An arginine in a surface loop marks this site on the ribonuclease VapC. Beside it runs a helix rich in acidic side chains, and nearby lies a patch of leucines and phenylalanines. The binder is a nanobody of 116 residues, numbered sequentially along its chain, as is the target. All structures and binding outcomes here are computed predictions, and none has been measured in an assay.

Target sequence: MTVIVDAAPLVALGDARDPQHDAILGILEAEAGRLVVPAPVTAEVDHLLRRHGGPQAARRFLEDLVEARFDVPTLSRDEYEMALATHNKYADLDLGLADLSVVVLAYRYRTRRLLTFDDRHFRTVEPLQGGTFSLFPADA

Starting nanobody: EVQLVESGGGLVQAGGSLRLSCAASGSIPRINAMGWYRQAPGKQRVVVASITDGGNTNYSNSVKGRFTISRDNAKNTVYLQMNSLKPEDTAVYYCWLRPLLLPRYWGQGTQVTVSS

Here is the predicted structure of the unmutated complex.
């Protein structure tokens, strides 16, 4: 199954001492399928891994990207228009590009499954195809 | 912790074959890659081949077509079939396991010597 991946869970996965590490690993092992990291999210992952674990943690993320451990799509021009429309619909949340890319790519990949700790945003924002997001690990 | 035990190294004539094995034990995260690096005398350790838990493989250009990496997930064991060996393949071969986003674990290495 396809899961759209936010930065914070990947940062937790990259630190075996993180209290959420085992929960994230368990979700990924149970969700035998495609891990999709939006290209805008990768910069955030790199920054946070470097801040928390130094240059070696960031290097390991680059190695995983080279090994194609994730699908890392960019947004098309039309998808940036969808992101802007979503931003405007939820103006009070002031959604950033990384969060918007998660919403838009969930629509492209026909999934409501997100790996994220951001309940505040993703409990409020509706999937573009309707329904509600399933937020892992919380909804497991 | 993860422990890696390598086997299958040795002395072989050029053109021959060897099969390396590396068994992992301990607390092994299921999402990982395993593989081989080698270090020739006086040289830096360089990549040989890797394989993910899902079966995706990568090879260095120097071994493509001659070496085949495979794994048995039930046994947490990685294999390197080395065919058409050349003297340039002489090195210590190190098995490794890398959990997603975490540091590698390394084996102690096994010597492969290819005589001309």
């Amino acid at each position: 199954m396809t899961v759209i991946v936010d930065a914070a869970p990947l940062v937790a996965l990259g630190d075996a001492r993180d209290p959420q590490h085992d929960a994230i690993l368990g979700i990924l092992e149970a969700e035998a399928g495609r891990l999709v990291v939006p290209a805008p999210v990768t910069a955030e992952v790199d920054h946070l891994l470097r801040r928390h674990g130094g240059p070696q943690a960031a290097r390991r993320f680059l190695e995983d990207l080279v090994e194609a451990r994730f699908d890392v799509p960019t947004l098309s021009r039309d998808e940036y228009e969808m992101a802007l429309a979503t931003h405007n619909k939820y103006a009070d949340l002031d959604l950033g590009l990384a969060d918007l890319s998660v919403v838009v790519l969930a629509y492209r990949y026909r999934t409501r499954r997100l790996l994220t700790f951001d309940d505040r945003h993703f409990r409020t924002v509706e999937p573009l195809q309707g329904g509600t997001f399933s937020l892992f690990p919380a909804d497991a | 912790e993860v422990q890696l035990v390598e086997s299958g190294g040795g002395l072989v004539q050029a053109g021959g074959s060897l099969r390396l094995s590396c068994a992992a034990s301990g607390s092994i995260p299921r999402i990982n890659a395993m593989g081989w690096y080698r270090q020739a005398p006086g040289k830096q350790r360089v990549v040989v081949a890797s394989i993910t838990d899902g079966g995706n493989t990568n090879y260095s250009n120097s071994v493509k077509g001659r070496f085949t990496i495979s794994r048995d997930n039930a046994k947490n064991t990685v294999y390197l079939q080395m065919n058409s060996l050349k003297p340039e393949d002489t090195a210590v071969y190190y098995c490794w396991l890398r959990p997603l986003l975490l540091p590698r674990y390394w084996g102690q290495g096994t010597q492969v010597t290819v005589s001309s």

Each round makes one or two replacements in the template, the best design so far. Round one tries I31N in CDR1, where isoleucine rests against the target's Leu28 and Glu29. Against the template, I31N likely ties on binding, and the template stays. The asparagine forms backbone hydrogen bonds with Leu28 and Arg69, but the binder's Asp53 loses its salt bridge to Arg69, so gains and losses may cancel.

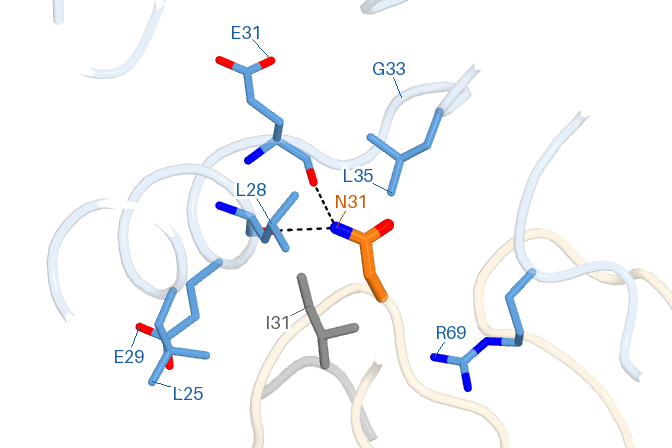
I31N near the target's Leu28, Glu29 and Arg69, with the old side chain gray, the new one orange and target residues blue. In every panel, a dashed line is a polar contact in that particular model; the text follows the consensus of the predictions, so the two can differ.

Round two makes D53E in CDR2, lengthening the acid that pairs with the target's Arg69. Carrying D53E, the binder is predicted to be essentially unchanged in binding, and the aspartate remains. Glutamate makes the same salt bridge, suggesting that either length serves.

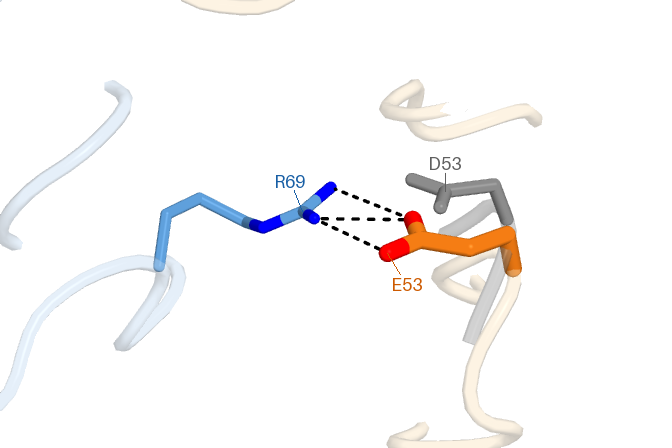
D53E beside the target's Arg69.

Round three combines I31N with G54R, at a CDR2 glycine with no lasting target contact. In this variant, the binder's modelled hold on the target is stronger, and it becomes the template. Asn31 makes a backbone hydrogen bond with the target's Arg69, and the Asp53 bridge again disappears. Since I31N alone ties, the new arginine seems to matter, alone or in combination, but it finds no stable partner and the contacts leave the gain unexplained.

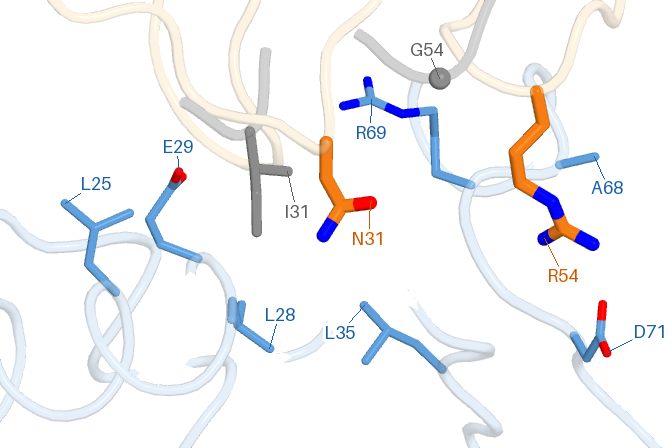
I31N and G54R, with the target's Leu28, Glu29 and Arg69.

Round four pairs N58H with R98N. The binder's Asn58 only grazes the target's Glu67, whereas Arg98 in CDR3 forms salt bridges with Glu63, Asp64 and Glu67. In terms of binding, the pair presumably makes the binder inferior to the template, and it is dropped. His58 skims the target's Val66, and Asn98 hydrogen-bonds to Asp64 and Glu67. Lost charge pairing is a plausible cause, though the replacements are not tested separately.

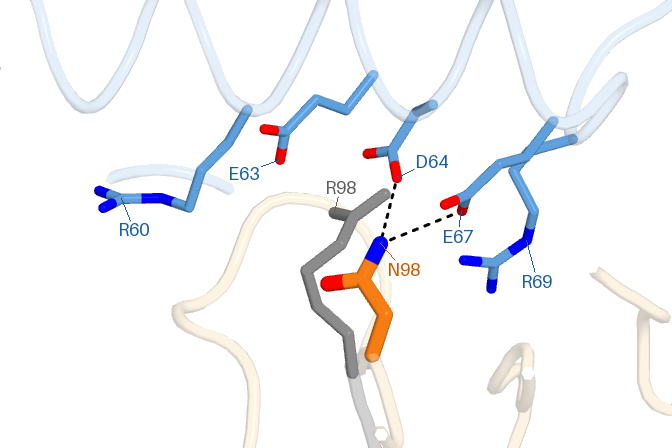
R98N facing the target's Glu63, Asp64 and Glu67.

Round five tries L102M in CDR3, where leucine lies against the target's Gly14 and His21. Against the template, L102M likely draws level on binding and is not kept. Methionine retains only the His21 contact, hinting that this residue's packing on Gly14 is worth little.

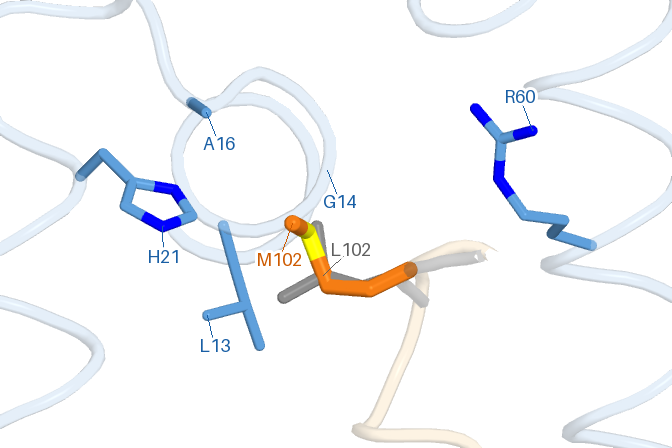
L102M near the target's Gly14 and His21.

Round six removes the same side chain, which touches Gly14 and His21, with L102G. Carrying L102G, the binder is improved in predicted binding and becomes the template. Glycine merely brushes the target's Arg60, but new packing appears elsewhere: the binder's Ala33 on Arg69, Trp96 on Glu67 and Arg98 on Glu63. Less bulk or a freer backbone may let the loop settle differently, which methionine would not allow.

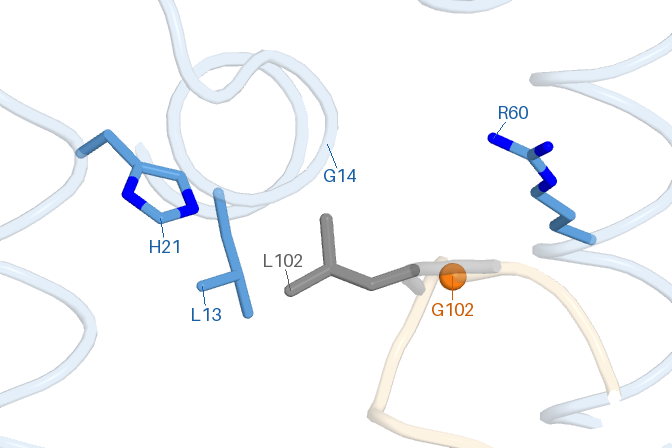
L102G with the target's Gly14, His21 and Arg60.

Round seven joins R54F to W96R. The binder's Arg54 now hydrogen-bonds to the backbone of the target's Leu28, and Trp96 in CDR3 leans on Glu67. In this variant, the computed hold on the target is weaker, so the template stands. Phe54 lies against the target's Ala32 and Gly33, and Arg96 forms a salt bridge with Glu67. The new contacts apparently fail to repay those given up, and either replacement could be responsible.

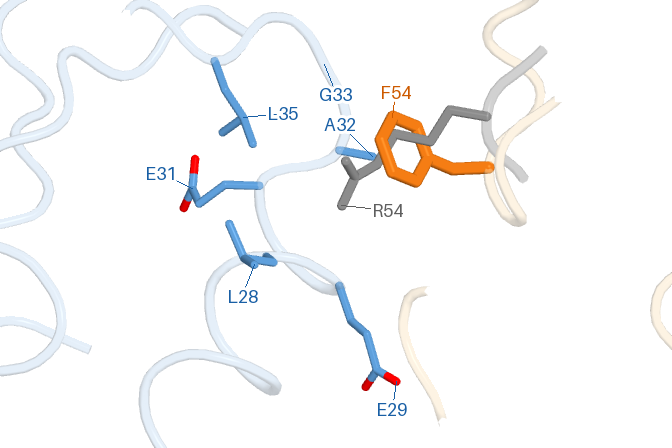
R54F beside the target's Leu28, Ala32 and Gly33.

Round eight takes W96R alone, replacing the ring that rests on the target's Glu67. For binding, W96R presumably leaves the design inferior to the template, and tryptophan stays. This time the arginine scarcely reaches Glu63, while the binder's Arg104 loses its bridge to Glu67 and Pro103 its packing on Arg60. Another positive charge may crowd the arginines already there, or the ring may be needed to support CDR3.

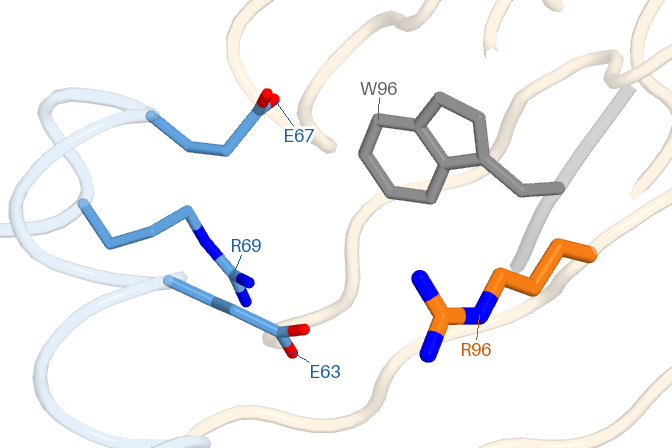
W96R near the target's Glu63, Glu67 and Arg69.

Round nine makes P29K, at a CDR1 proline with no persistent target contact. Against the template, P29K likely wins on binding and is carried forward. The lysine packs against the target's Leu25. Its neighbour Arg30 regains a backbone hydrogen bond with the target's Glu29 and meets Ala32, while Arg54 settles on Gly33. Lysine's long hydrocarbon stem can suit a leucine, and removing proline may also free the loop to fit better.

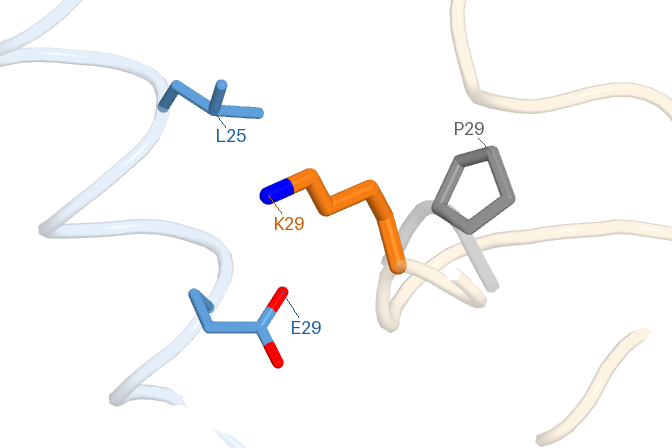
P29K by the target's Leu25 and Glu29, with the old binder laid onto the new pose.

Round ten adds a hydroxyl with A33S in CDR1, where alanine sits against the target's Arg69. Carrying A33S, the binder is severely impaired in predicted binding, and alanine is retained. Serine hydrogen-bonds to the target's Glu67, but the packing on Arg69 goes, as do Arg98's backbone bond to it and Arg54's packing on Gly33 and Arg34. The position seems to need a small nonpolar group.

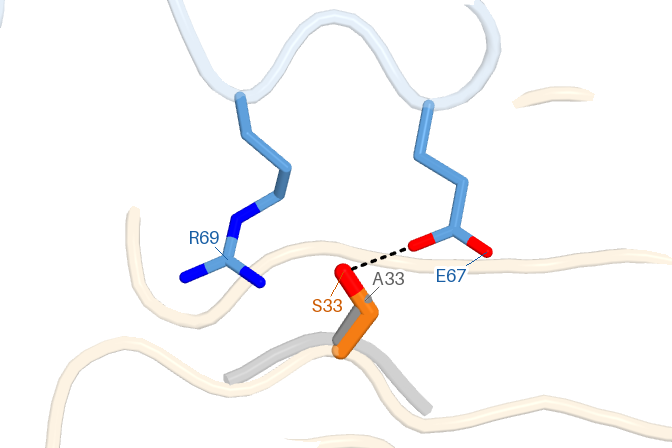
A33S between the target's Glu67 and Arg69.

Round eleven tries R98L. The binder's arginine bridges the target's Glu63, Asp64 and Glu67 and makes backbone hydrogen bonds with Arg60 and Arg69. In the R98L variant, the hold on the target is expected to be far weaker, and the template stands. Leucine keeps only the bond to Arg69. Like asparagine earlier, it cannot balance the clustered acids, and this single replacement points to the charge as a main anchor.

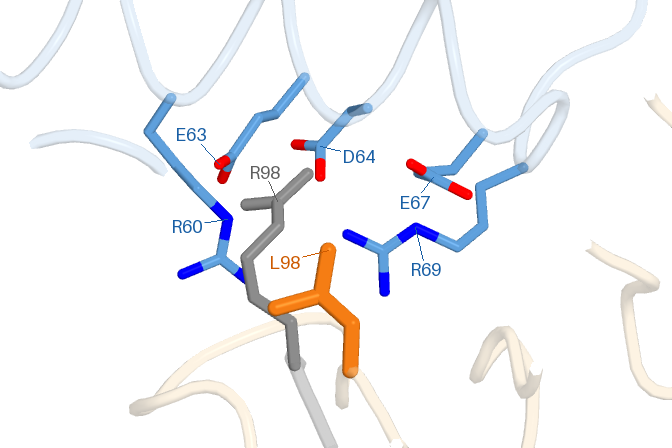
R98L facing the target's Glu63, Asp64, Glu67 and Arg69.

Round twelve brings A33W and R54Y together. The binder's Ala33 touches the target's Arg69, while Arg54 lies along Gly33 and Arg34 and hydrogen-bonds to the Gly33 backbone. In binding terms, the pair presumably makes the design far inferior to the template, and it is discarded. Trp33 spreads over Asp64, Glu67 and Arg69, and Tyr54 keeps the packing without the hydrogen bond. Backbone bonds from the binder's Arg30, Asn56 and Arg98 vanish, perhaps because added bulk shifts the interface, though neither ring can be singled out.

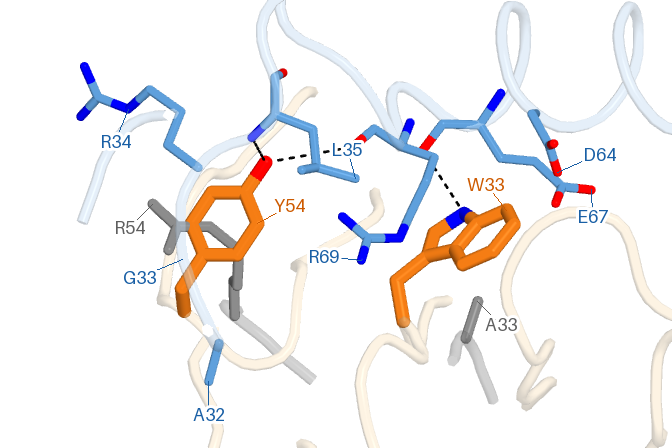
A33W and R54Y, with the target's Gly33, Arg34, Asp64, Glu67 and Arg69.

Round thirteen makes S50A in CDR2, where serine lightly touches the target's Glu67. Against the template, S50A likely loses on binding and is set aside. Alanine has no regular partner, and the binder's Asn31 loses its backbone bond with Arg69. The hydroxyl may help position the loops, but so faint a contact explains little.

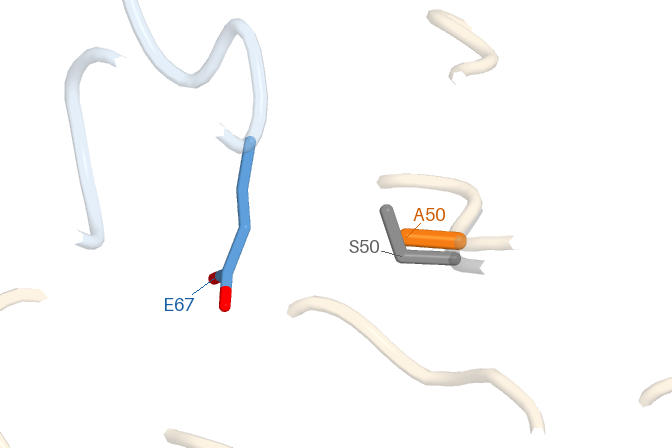
S50A near the target's Glu67.

Round fourteen tries L100Y in CDR3, where leucine nestles among the target's Leu13, Asp64, Arg69 and Phe70. Carrying L100Y, the binder is impaired in modelled binding, so leucine stays. Tyrosine leaves Asp64 and reaches Leu28 and Leu35, while the binder's Arg30 and Asn31 lose their backbone bonds with Glu29 and Arg69. The larger ring probably gains its extra packing by displacing CDR1.

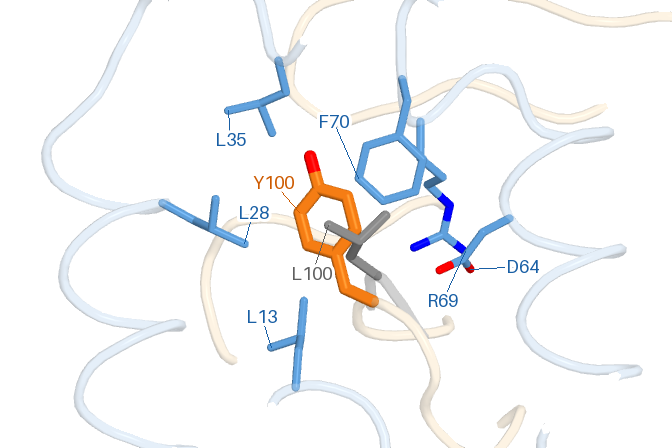
L100Y among the target's Leu13, Leu28, Leu35, Arg69 and Phe70.

Round fifteen couples R54S with P99Y. The binder's Arg54 lies on the target's Gly33 and Arg34, and Pro99 in CDR3 just grazes Arg69. In this variant, the predicted hold is weaker, and neither replacement is kept. Ser54 loses steady contact, and Tyr99 reaches Arg69 no better than proline. The shorter side chain or the loss of proline's rigidity could each account for the decline.

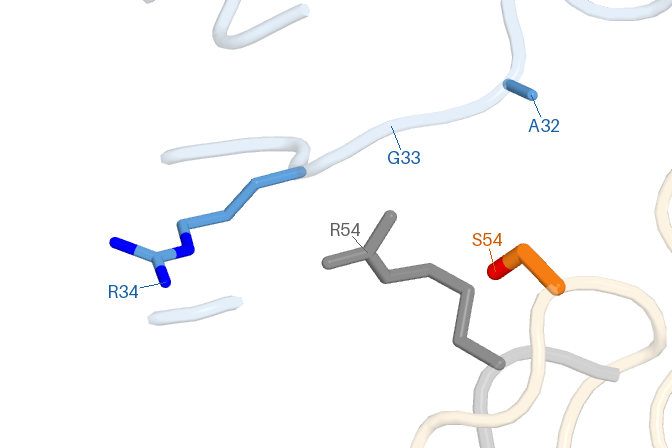
R54S near the target's Ala32, Gly33 and Arg34.

Round sixteen combines W96K and L100R. The binder's Trp96 rests on the target's Glu67, and Leu100 contacts Leu13, Asp64, Arg69 and Phe70. For binding, the pair presumably leaves the design far inferior to the template, which is retained. No reliable pose emerges, so new contacts cannot be read. A charge in a largely nonpolar patch beside Arg69 should be costly, but losing the tryptophan may contribute too.

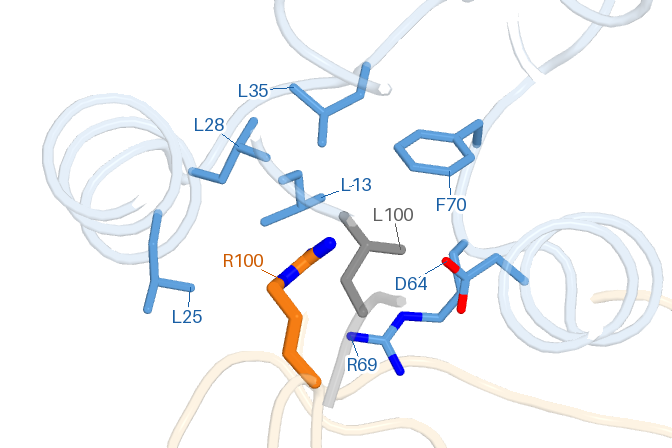
L100R with the target's Leu13, Asp64, Arg69 and Phe70.

The best design overall is the template from round nine, carrying P29K, I31N, G54R and L102G. It is predicted to bind far better than the starting nanobody, although confidence in its modelled interface is only moderate.

Final nanobody: EVQLVESGGGLVQAGGSLRLSCAASGSIKRNNAMGWYRQAPGKQRVVVASITDRGNTNYSNSVKGRFTISRDNAKNTVYLQMNSLKPEDTAVYYCWLRPLLGPRYWGQGTQVTVSS

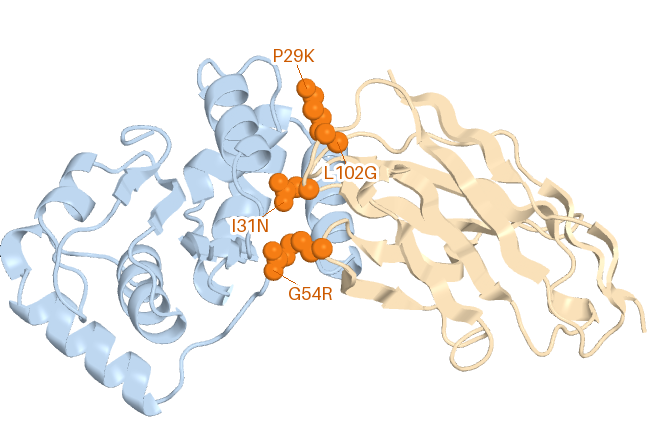
The final complex, with the target pale blue, the binder pale orange and side chains that differ from the start as orange spheres.

The predictions favor an interface built on CDR3. The binder's Arg98 meets the target's Glu63, Asp64 and Glu67, supported by Arg104 and by Trp96 against Glu67. Leucine at binder position 100 fits against the target's Leu13 and Phe70, and Leu101, never varied, covers Leu10, Leu13 and Phe61. Position 102 does best with glycine. Outside CDR3, the preference is for alanine at 33 against the target's Arg69, serine at 50 and lysine at 29 beside Leu25. Arginine at 54 is favored in company with Asn31, while the salt bridge from position 53 appears dispensable.

The predictions discourage a neutral residue at 98, a hydroxyl at 33, another positive charge at 96 and a tyrosine ring at 100. Bulk at 33 and charge at 100 are also suspect, though tried only in pairs. On this target, a new contact seems of little value if it disturbs the backbone hydrogen bonds and packing around Arg69.